# Antibody Fv designs against a beta-helix repeat protein

The target is a right-handed parallel beta-helix repeat-containing protein from Haloarculaceae.

Target sequence: MSDTTAIRAGGDEQVTNVTVENVRVKEWNRAVYFANVDGGVVRNADVTGNSFGVFVDGNSNVTLENVTSRRYFVGVYAADGNVSIRESSFSGNETNAIVRESVGD

Starting Fv, numbered sequentially along each chain: VH: QVQLQESGPGLVEPSGTLSLTCAVSGGSISDDSYYTWVRQTPGTGLEWIGEIFDEEVTNYNPSLKSRVTISVDKSKNQFSLKLSSVIAADTAAYYCARIELGDTIPYYWGQGTLVTVSS VL: DIQMTQSPSSLSASVGDRVSITCRASQNIYSFLNWYQQKPGKAPKLLINAANKLASGVPSRVSGSGSGTDFTLTISSLQSEDFATYYCQQLFNLPRTFGQGTKVEIK

Structure prediction before any mutation:
């Protein structure tokens, strides 16, 4: 199966407590994608070289810890959901390092 | 201000290799931009061929992936396109372009060069 | 691949007219859409990025709107230099696909 996502966490049904850790991913549309996840975590990840580093959708709640990207179109995209970021580095494009589509907060 | 200019042979024989170079001036090839090839025909319009982000990251249109290579030569401040096994349908105007990933996402285009696949 | 469909394929208009061109994506592309202007024999020129952000040097009579799947480029008072072909492009997914173009001609 070929979709445009390297690592998909969650799906059509809500799940909790999903962790993606110790990964290096490049050359995907989306390196790590969360959909319908409460308590998502990305830890110790290098997502350099993907169009989207971490993509958060489906009202997911995700924490990033020690996540790095130096080449991206968008580093972290919160299309629908919340992202907390700790000890991470998204360099090279400040405007698109973290993008949130939440309206009105 | 960055400027892009395509160069290469305007005529390629069927089954040969189309080879183009895009020279970048007014700035250096940088780690914060995608360098892109796009082609255009009157019948099919604009088609994204692929992009390169440094020599380590490439993305190609699946329709062309088996035949296309995009590469960067930072020492010459150039990037290039090779398209193998060309057919008449590969006749097009070829543009190089740069997507700058700074505070805006501007798309800078070269002047374009026509490549004809003779038959 | 995300298919981009523009409407109309062509239109005729006079200087001073308000024109609107639409672009529809086959799936949600959020706001990852660019608009370009192209004149004969020339490379495309960026007008709008991110659906509604005007590129440097583009006159304010040009505007973009929409998100999701439906997008509109509007020229509020057409000028002689606006007769051209216009293209949308989605940048949400690879490959980064273009619409088929809309030609704006002198009436």
């Amino acid at each position: 199966m070929s979709d445009t996502t390297a690592i998909r966490a969650g799906g059509d049904e809500q799940v909790t407590n999903v962790t993606v850790e110790n990964v290096r991913v490049k050359e995907w549309n989306r390196a790590v994608y969360f959909a319908n996840v409460d308590g998502g975590v990305v830890r110790n990840a290098d997502v350099t070289g993907n169009s989207f580093g971490v993509f958060v959708d489906g009202n997911s709640n995700v924490t990033l810890e020690n996540v790095t990207s130096r080449r991206y179109f968008v580093g972290v995209y919160a299309a629908d959901g919340n992202v907390s970021i700790r000890e991470s580095s998204f360099s090279g494009n400040e405007t698109n390092a973290i993008v949130r589509e939440s309206v009105g907060d | 201000q960055v400027q892009l200019q395509e160069s290469g042979p305007g005529l390629v024989e069927p089954s040969g290799t189309l080879s183009l170079t895009c020279a970048v001036s007014g700035g250096s090839i940088s780690d914060d931009s995608y360098y892109t090839w796009v082609r255009q025909t009157p019948g099919t319009g604009l088609e994204w061929i692929g992009e390169i982000f440094d020599e380590e990251v490439t993305n190609y249109n699946p329709s062309l992936k088996s035949r296309v290579t995009i590469s960067v030569d930072k020492s010459k401040n150039q990037f290039s396109l090779k398209l193998s096994s060309v057919i008449a349908a590969d006749t097009a105007a070829y543009y190089c372009a740069r997507i700058e990933l700074g505070d805006t996402i501007p798309y800078y285009w070269g002047q374009g060069t026509l490549v004809t696949v003779s038959s | 691949d995300i298919q981009m469909t523009q409407s109309p394929s062509s239109l005729s208009a006079s200087v001073g007219d308000r024109v609107s061109i639409t672009c529809r994506a086959s799936q949600n592309i959020y706001s990852f859409l660019n608009w370009y202007q192209q004149k004969p024999g020339k490379a495309p020129k960026l007008l709008i990025n991110a659906a509604n952000k005007l590129a440097s040097g583009v006159p304010s009579r040009v505007s973009g709107s929409g998100s999701g799947t439906d997008f509109t480029l509007t020229i509020s008072s057409l000028q002689s230099e606006d007769f051209a072909t216009y293209y949308c492009q989605q940048l949400f997914n690879l490959p980064r696909t273009f619409g088929q173009g809309t030609k704006v001609e002198i009436k």

All structures and binding outcomes here are computed predictions rather than measurements.

## Design 1. Heavy-chain Val57 to Phe

Heavy-chain Val57, in CDR-H2, rests against target Gly49. Placing Phe here shifts predicted binding favorably. The ring keeps Gly49 and also reaches target Arg71 and Tyr72, probably covering surface that valine is too short to reach. This becomes the working design.

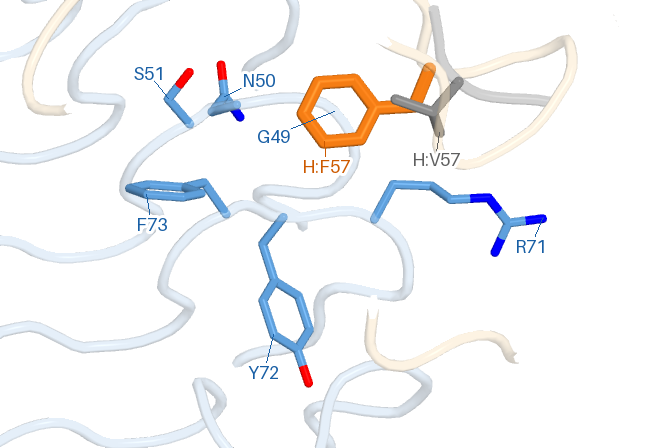
Heavy-chain Val57 to Phe near target Gly49, Arg71 and Tyr72, with the old binder laid onto the new pose (old side chain gray, new orange, target blue). Dashes in these pictures mark polar contacts in a single prediction; a bond that most other predictions lack is treated as absent in the text.

## Design 2. Light-chain Phe92 to Tyr

Light-chain Phe92, in CDR-L3, packs against target Phe52 and Phe55. Predicted affinity with Tyr turns out higher. Both aromatic contacts remain, and the residue now touches and hydrogen bonds to target Asp3. The hydroxyl apparently adds a polar contact without sacrificing packing. Tyr92 joins the working design.

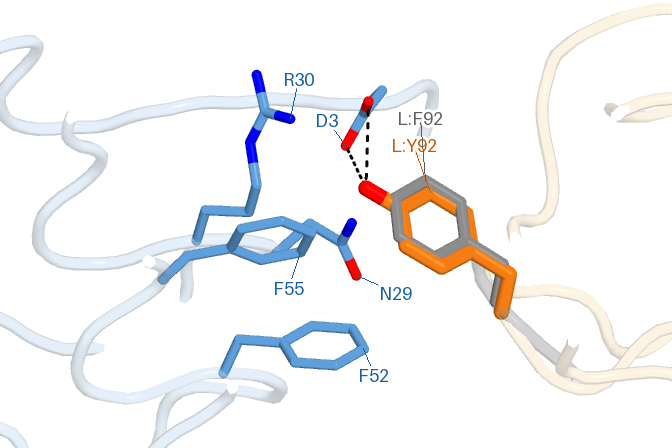
Light-chain Phe92 to Tyr, with target Asp3, Phe52 and Phe55.

## Design 3. Light-chain Ser31 to Asp

Light-chain Ser31, in CDR-L1, only grazes target Glu101. The predicted result of Asp is a large loss. It forms a salt bridge with target Arg100, while heavy-chain Asp54 stops packing on target Arg71. Repulsion from Glu101 may contribute, but the contacts do not explain so large a drop. Ser31 stays.

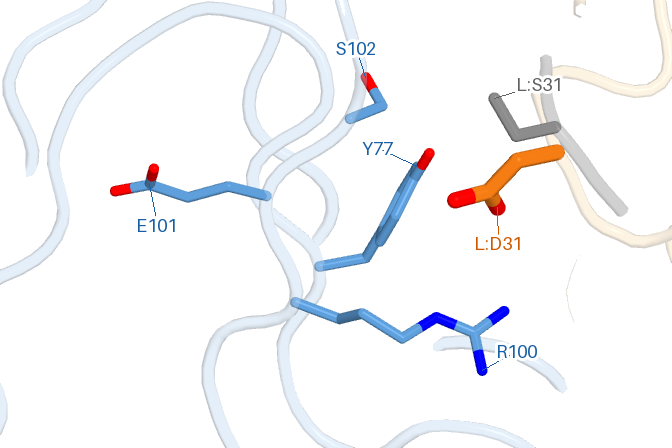
Light-chain Ser31 to Asp, with target Arg100 and Glu101.

## Design 4. Light-chain Tyr92 to His

Light-chain Tyr92 touches target Asp3, Phe52 and Phe55, hydrogen bonding to the aspartate. According to the model, His probably impairs recognition severely. It keeps Phe55 and makes a backbone hydrogen bond to target Asn29, but loses Asp3 and Phe52. The smaller, more polar ring seems unable to span both phenylalanines, and Tyr92 is retained.

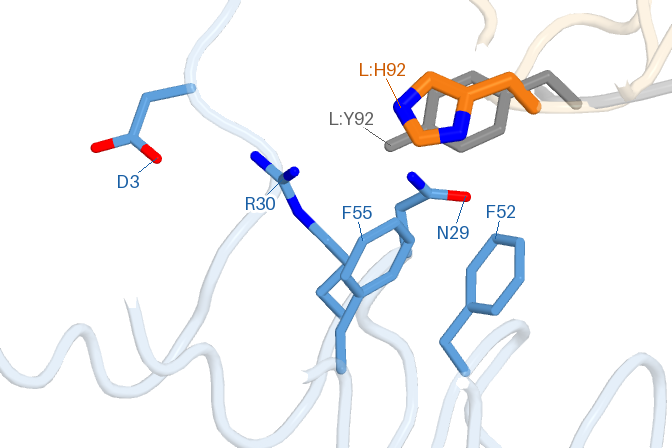
Light-chain Tyr92 to His, with target Asp3, Asn29, Phe52 and Phe55.

## Design 5. Light-chain Pro95 to Ser

Light-chain Pro95, in CDR-L3, brushes target Met1. Once Ser replaces it, the modelled interaction is badly undermined. Serine has no lasting target contact, and the pose shifts, rearranging heavy-chain contacts. Proline restricts the backbone, so its role may be to shape the loop for its neighbors. The mutation is dropped.

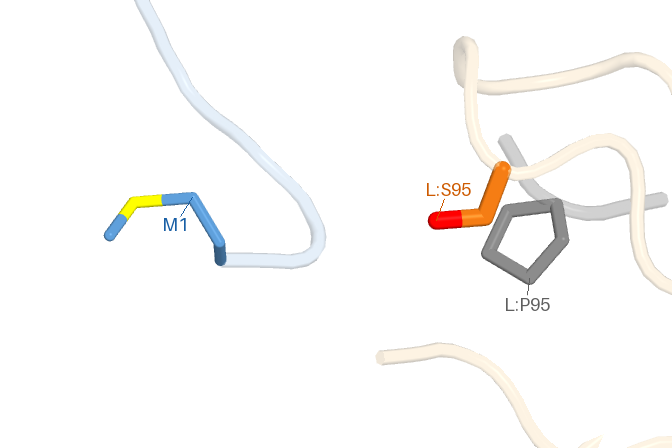
Light-chain Pro95 to Ser, with target Met1.

## Design 6. Light-chain Asn93 to Ser

Light-chain Asn93, in CDR-L3, hydrogen bonds to the backbone of target Met1 and Ser2 and packs on Ser2. Putting Ser in the working design shifts predicted binding unfavorably. The packing survives but the hydrogen bonds do not, and nothing replaces them, which likely accounts for the decline. Asn93 is kept.

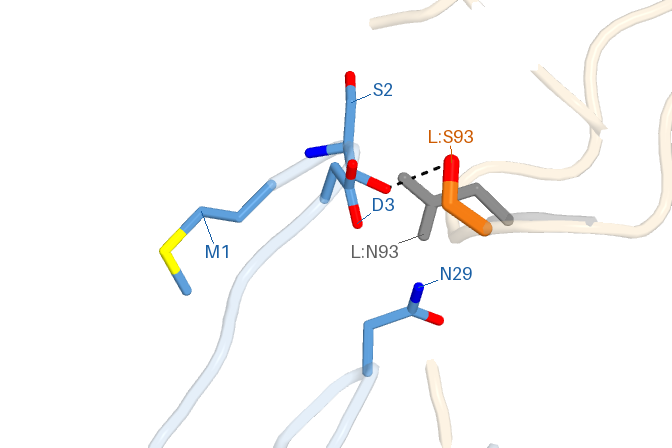
Light-chain Asn93 to Ser, with target Met1 and Ser2.

## Design 7. Heavy-chain Tyr34 to Leu

Heavy-chain Tyr34, in CDR-H1, lies against target Tyr72 and Phe73 and hydrogen bonds to the Phe73 backbone. Computed affinity with Leu comes out lower. Leucine touches only Tyr72, and heavy-chain Asp54 loses its salt bridge to target Arg71. Heavy-chain Glu51 and Asn59 gain hydrogen bonds to Tyr72, but these apparently cannot replace tyrosine's reach and hydroxyl. Tyr34 stays.

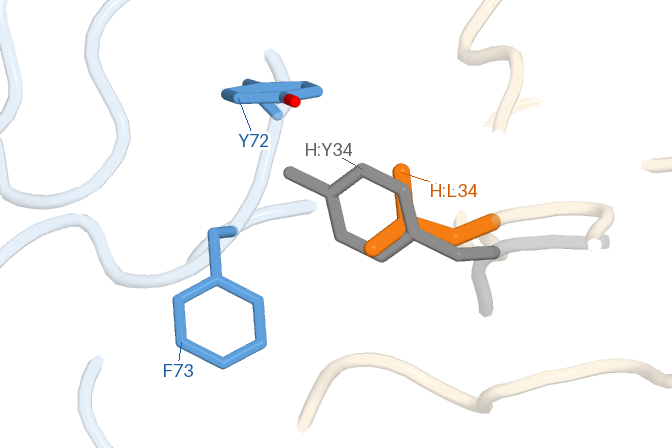
Heavy-chain Tyr34 to Leu, with target Tyr72 and Phe73.

## Design 8. Light-chain Pro95 to Leu

Light-chain Pro95, with its faint contact to target Met1, now becomes Leu. The prediction is a large loss. Leucine finds no stable partner, and heavy-chain Leu101 replaces heavy-chain Asp32 against target Asn93. Since polar and hydrophobic replacements both fare poorly, proline's backbone constraint is probably what matters. The working design is unchanged.

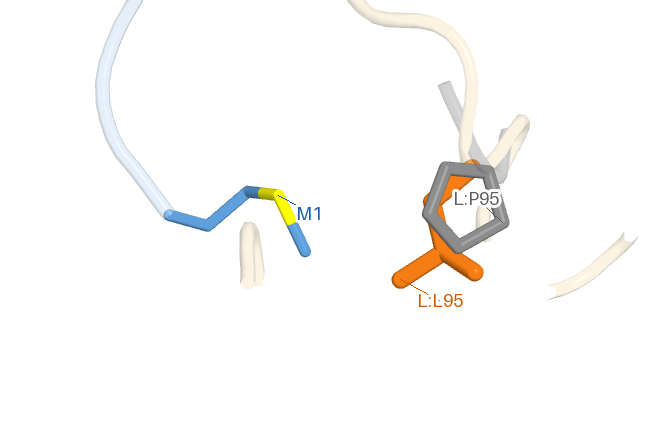
Light-chain Pro95 to Leu, with target Met1.

## Design 9. Heavy-chain Thr104 to Asp; light-chain Leu91 to Arg and Asn93 to Glu

Heavy-chain Thr104, in CDR-H3, has no consistent target contact. In CDR-L3, light-chain Leu91 skims target Phe73, and Asn93 bonds to the backbone of target Met1 and Ser2. By the model's estimate, the three mutations together probably enhance recognition.

The pose shifts. Light-chain Arg91 packs on Phe73 and forms a salt bridge with target Glu94, which heavy-chain Tyr34 now touches and hydrogen bonds to. Heavy-chain Glu56 pairs with target Arg70. Heavy-chain Asp104 remains out of steady contact, and light-chain Glu93 only grazes target Ser2 and Asn29. The new interactions plausibly outweigh the lost Asn93 hydrogen bonds, though no single mutation can be credited. All three enter the working design.

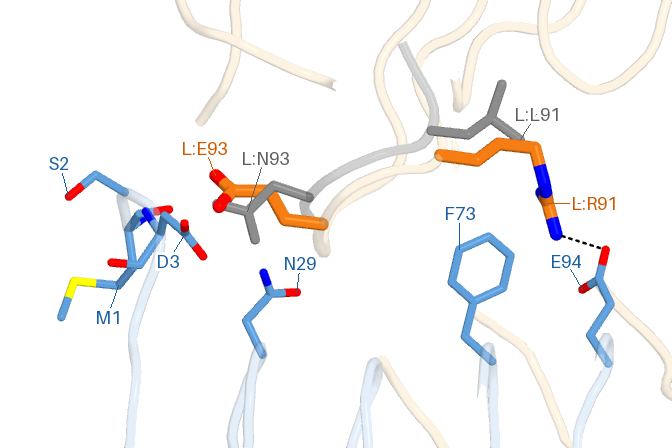
Light-chain Leu91 to Arg and Asn93 to Glu, with target Met1, Ser2, Asn29, Phe73 and Glu94.

## Design 10. Light-chain Tyr30 to Asp

Light-chain Tyr30, in CDR-L1, packs on target Phe55, Tyr77 and Ala79 and hydrogen bonds to target Asp57. With Asp in its place, the predicted interaction is greatly weakened. The Fv adopts a different pose, with no steady contact from Asp30. A short carboxylate likely suits neither the aromatic surface nor the negative charge of Asp57. Tyr30 is retained.

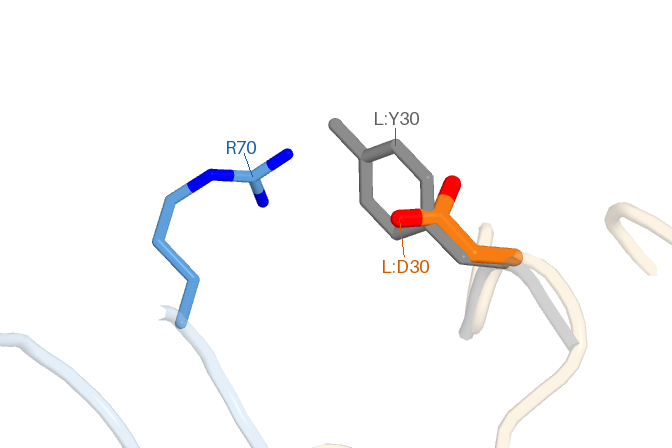
Light-chain Tyr30 to Asp, with target Arg70 and the old binder laid onto the new pose.

## Design 11. Heavy-chain Tyr34 to Lys and Phe57 to Gln; light-chain Gln27 to His

Heavy-chain Tyr34 engages target Glu94, heavy-chain Phe57 covers target Thr48, Gly49 and Arg71, and light-chain Gln27, in CDR-L1, brushes target Ser2. The three mutations shift predicted binding very unfavorably.

Lys34 forms a salt bridge with Glu94 and His27 packs on target Met1, but Gln57 makes no lasting contact. The heavy-chain Glu56 bridge to target Arg70 and the heavy-chain Gly102 backbone bond to Glu94 also disappear. Removing two aromatic rings may cost more than the new charge pair returns, although the effects cannot be separated. None is kept.

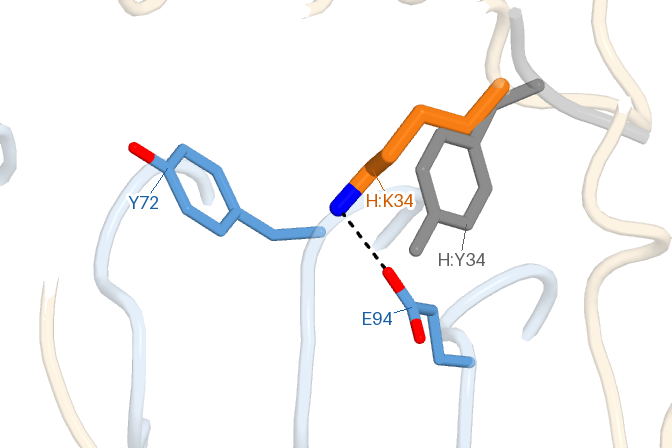
Heavy-chain Tyr34 to Lys, with target Tyr72 and Glu94.

## Design 12. Heavy-chain Tyr34 to Asn, Phe53 to Tyr and Glu56 to Leu

Heavy-chain Tyr34 hydrogen bonds to target Glu94. In CDR-H2, Phe53 packs on target Arg71 and Tyr72, and Glu56 pairs with target Arg70. Modelled affinity after these mutations is far lower.

Asn34 barely reaches Glu94 or Tyr72, Tyr53 keeps only Tyr72, and uncharged Leu56 loses the salt bridge. Heavy-chain Phe57 also leaves Arg71. A general loosening around these target loops seems likely, with no one mutation clearly responsible. The set is discarded.

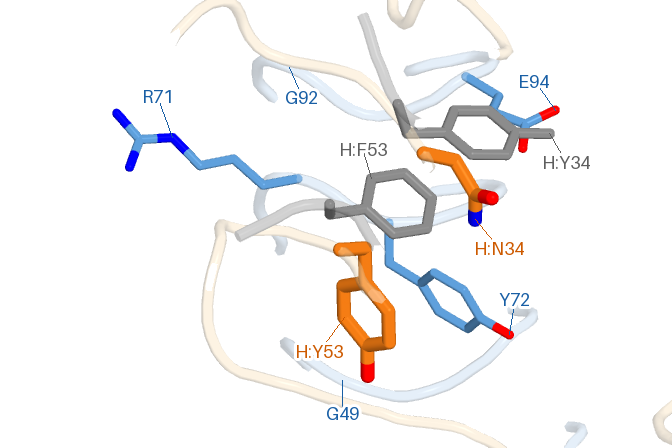
Heavy-chain Tyr34 to Asn and Phe53 to Tyr, with target Arg71, Tyr72 and Glu94.

## Design 13. Light-chain Tyr92 to Asn

In the current pose, light-chain Tyr92 packs on target Phe52 and Phe55 and hydrogen bonds to target Arg30. The computed outcome for Asn is a large loss. It makes only a backbone hydrogen bond to target Asn29. Together with the His result, this suggests that the position needs a large, mostly nonpolar ring. Tyr92 stays.

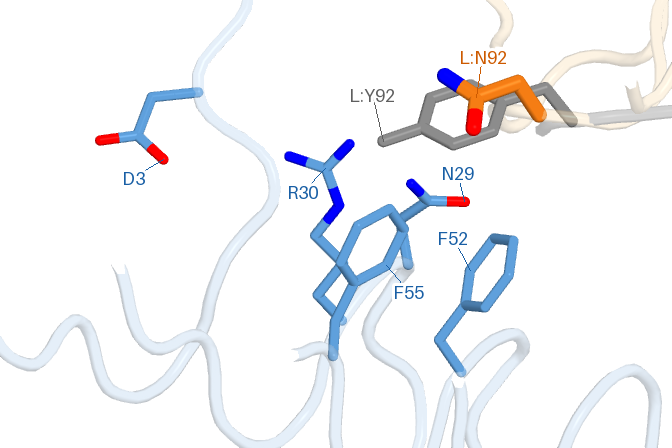
Light-chain Tyr92 to Asn, with target Asn29, Arg30, Phe52 and Phe55.

## Design 14. Heavy-chain Phe57 to Leu; light-chain Ser31 to Asn and Phe32 to Asn

Heavy-chain Phe57 lies on target Thr48, Gly49 and Arg71. In CDR-L1, light-chain Ser31 has no regular partner, whereas Phe32 sits among target Phe52, Phe73, Val74, Tyr77 and Ile98. The model indicates that this combination probably impairs recognition greatly.

No reliable pose emerges, so new contacts cannot be described. Placing a polar amide in the hydrophobic site of Phe32 is a plausible cause, but the other mutations may contribute. The working design stands.

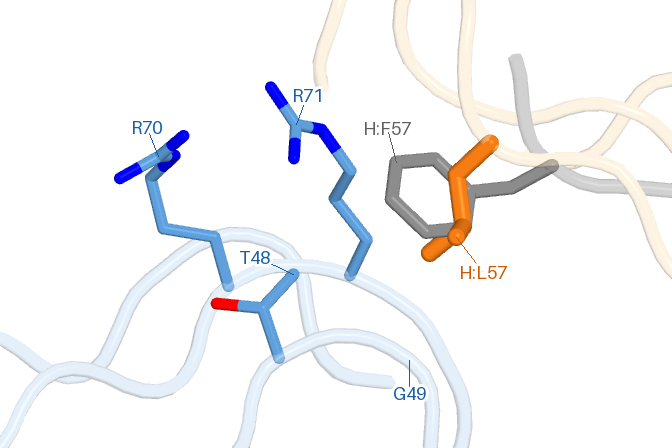
Heavy-chain Phe57 to Leu, with target Thr48, Gly49 and Arg71.

## Design 15. Light-chain Tyr30 to Asn

Light-chain Tyr30 spans target Phe55, Tyr77 and Ala79 while bonding to target Asp57. Once Asn is introduced, the predicted interaction is severely undermined. Asn30 hydrogen bonds to Tyr77 but loses the packing and the Asp57 bond. Because neutral Asn fares poorly as Asp does, the missing ring and hydroxyl probably matter beyond any charge effect. Tyr30 is kept.

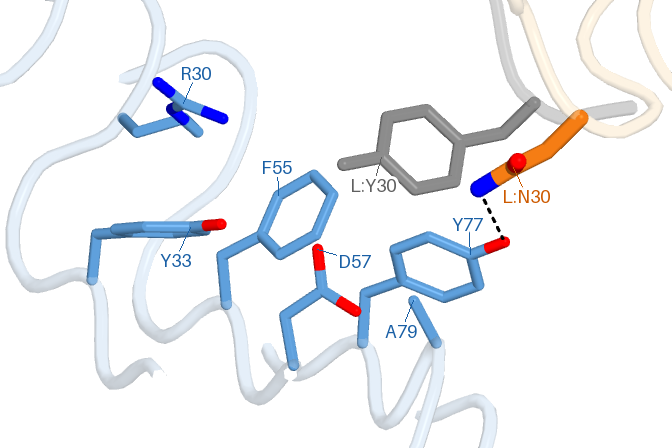
Light-chain Tyr30 to Asn, with target Phe55, Asp57, Tyr77 and Ala79.

## The resulting Fv

Design 9 is the best overall, carrying heavy-chain Phe57 and Asp104 and light-chain Arg91, Tyr92 and Glu93. It is predicted to bind far better than the starting Fv, with a confidently modelled interface.

Final sequence: VH: QVQLQESGPGLVEPSGTLSLTCAVSGGSISDDSYYTWVRQTPGTGLEWIGEIFDEEFTNYNPSLKSRVTISVDKSKNQFSLKLSSVIAADTAAYYCARIELGDDIPYYWGQGTLVTVSS VL: DIQMTQSPSSLSASVGDRVSITCRASQNIYSFLNWYQQKPGKAPKLLINAANKLASGVPSRVSGSGSGTDFTLTISSLQSEDFATYYCQQRYELPRTFGQGTKVEIK

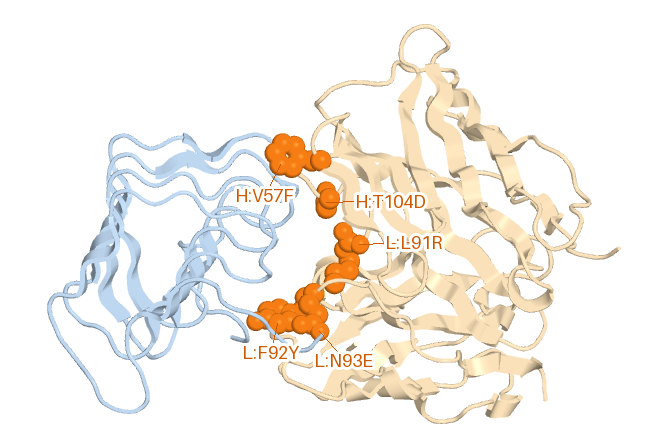
The final complex, with the target pale blue, the binder pale orange and side chains that differ from the start as orange spheres.

## What the target wants from a binder

The predictions favor large aromatic side chains over the target's hydrophobic surface around Phe52, Phe55, Phe73 and Tyr77. Light-chain Tyr30, Phe32 and Tyr92 cover it, and the two tyrosines also hydrogen bond to target Asp57 and Arg30, respectively. Heavy-chain Phe53 and Phe57 provide similar cover around target Gly49, Arg71 and Tyr72.

Complementary charges accompany this packing in the best model. Heavy-chain Asp54 and Glu56 face the target's Arg70 and Arg71. Target Glu94 is held by light-chain Arg91, heavy-chain Tyr34 and the heavy-chain Gly102 backbone, beside the packing of heavy-chain Leu101. Support for Arg91 comes only from a combined mutation.

The predictions disfavor smaller polar residues at light-chain positions 30 and 92, Asp at light-chain 31, and replacing heavy-chain Tyr34. They also favor keeping light-chain Pro95, despite its minimal contact. A new salt bridge or hydrogen bond appears to be a poor trade for aromatic packing or loop shape.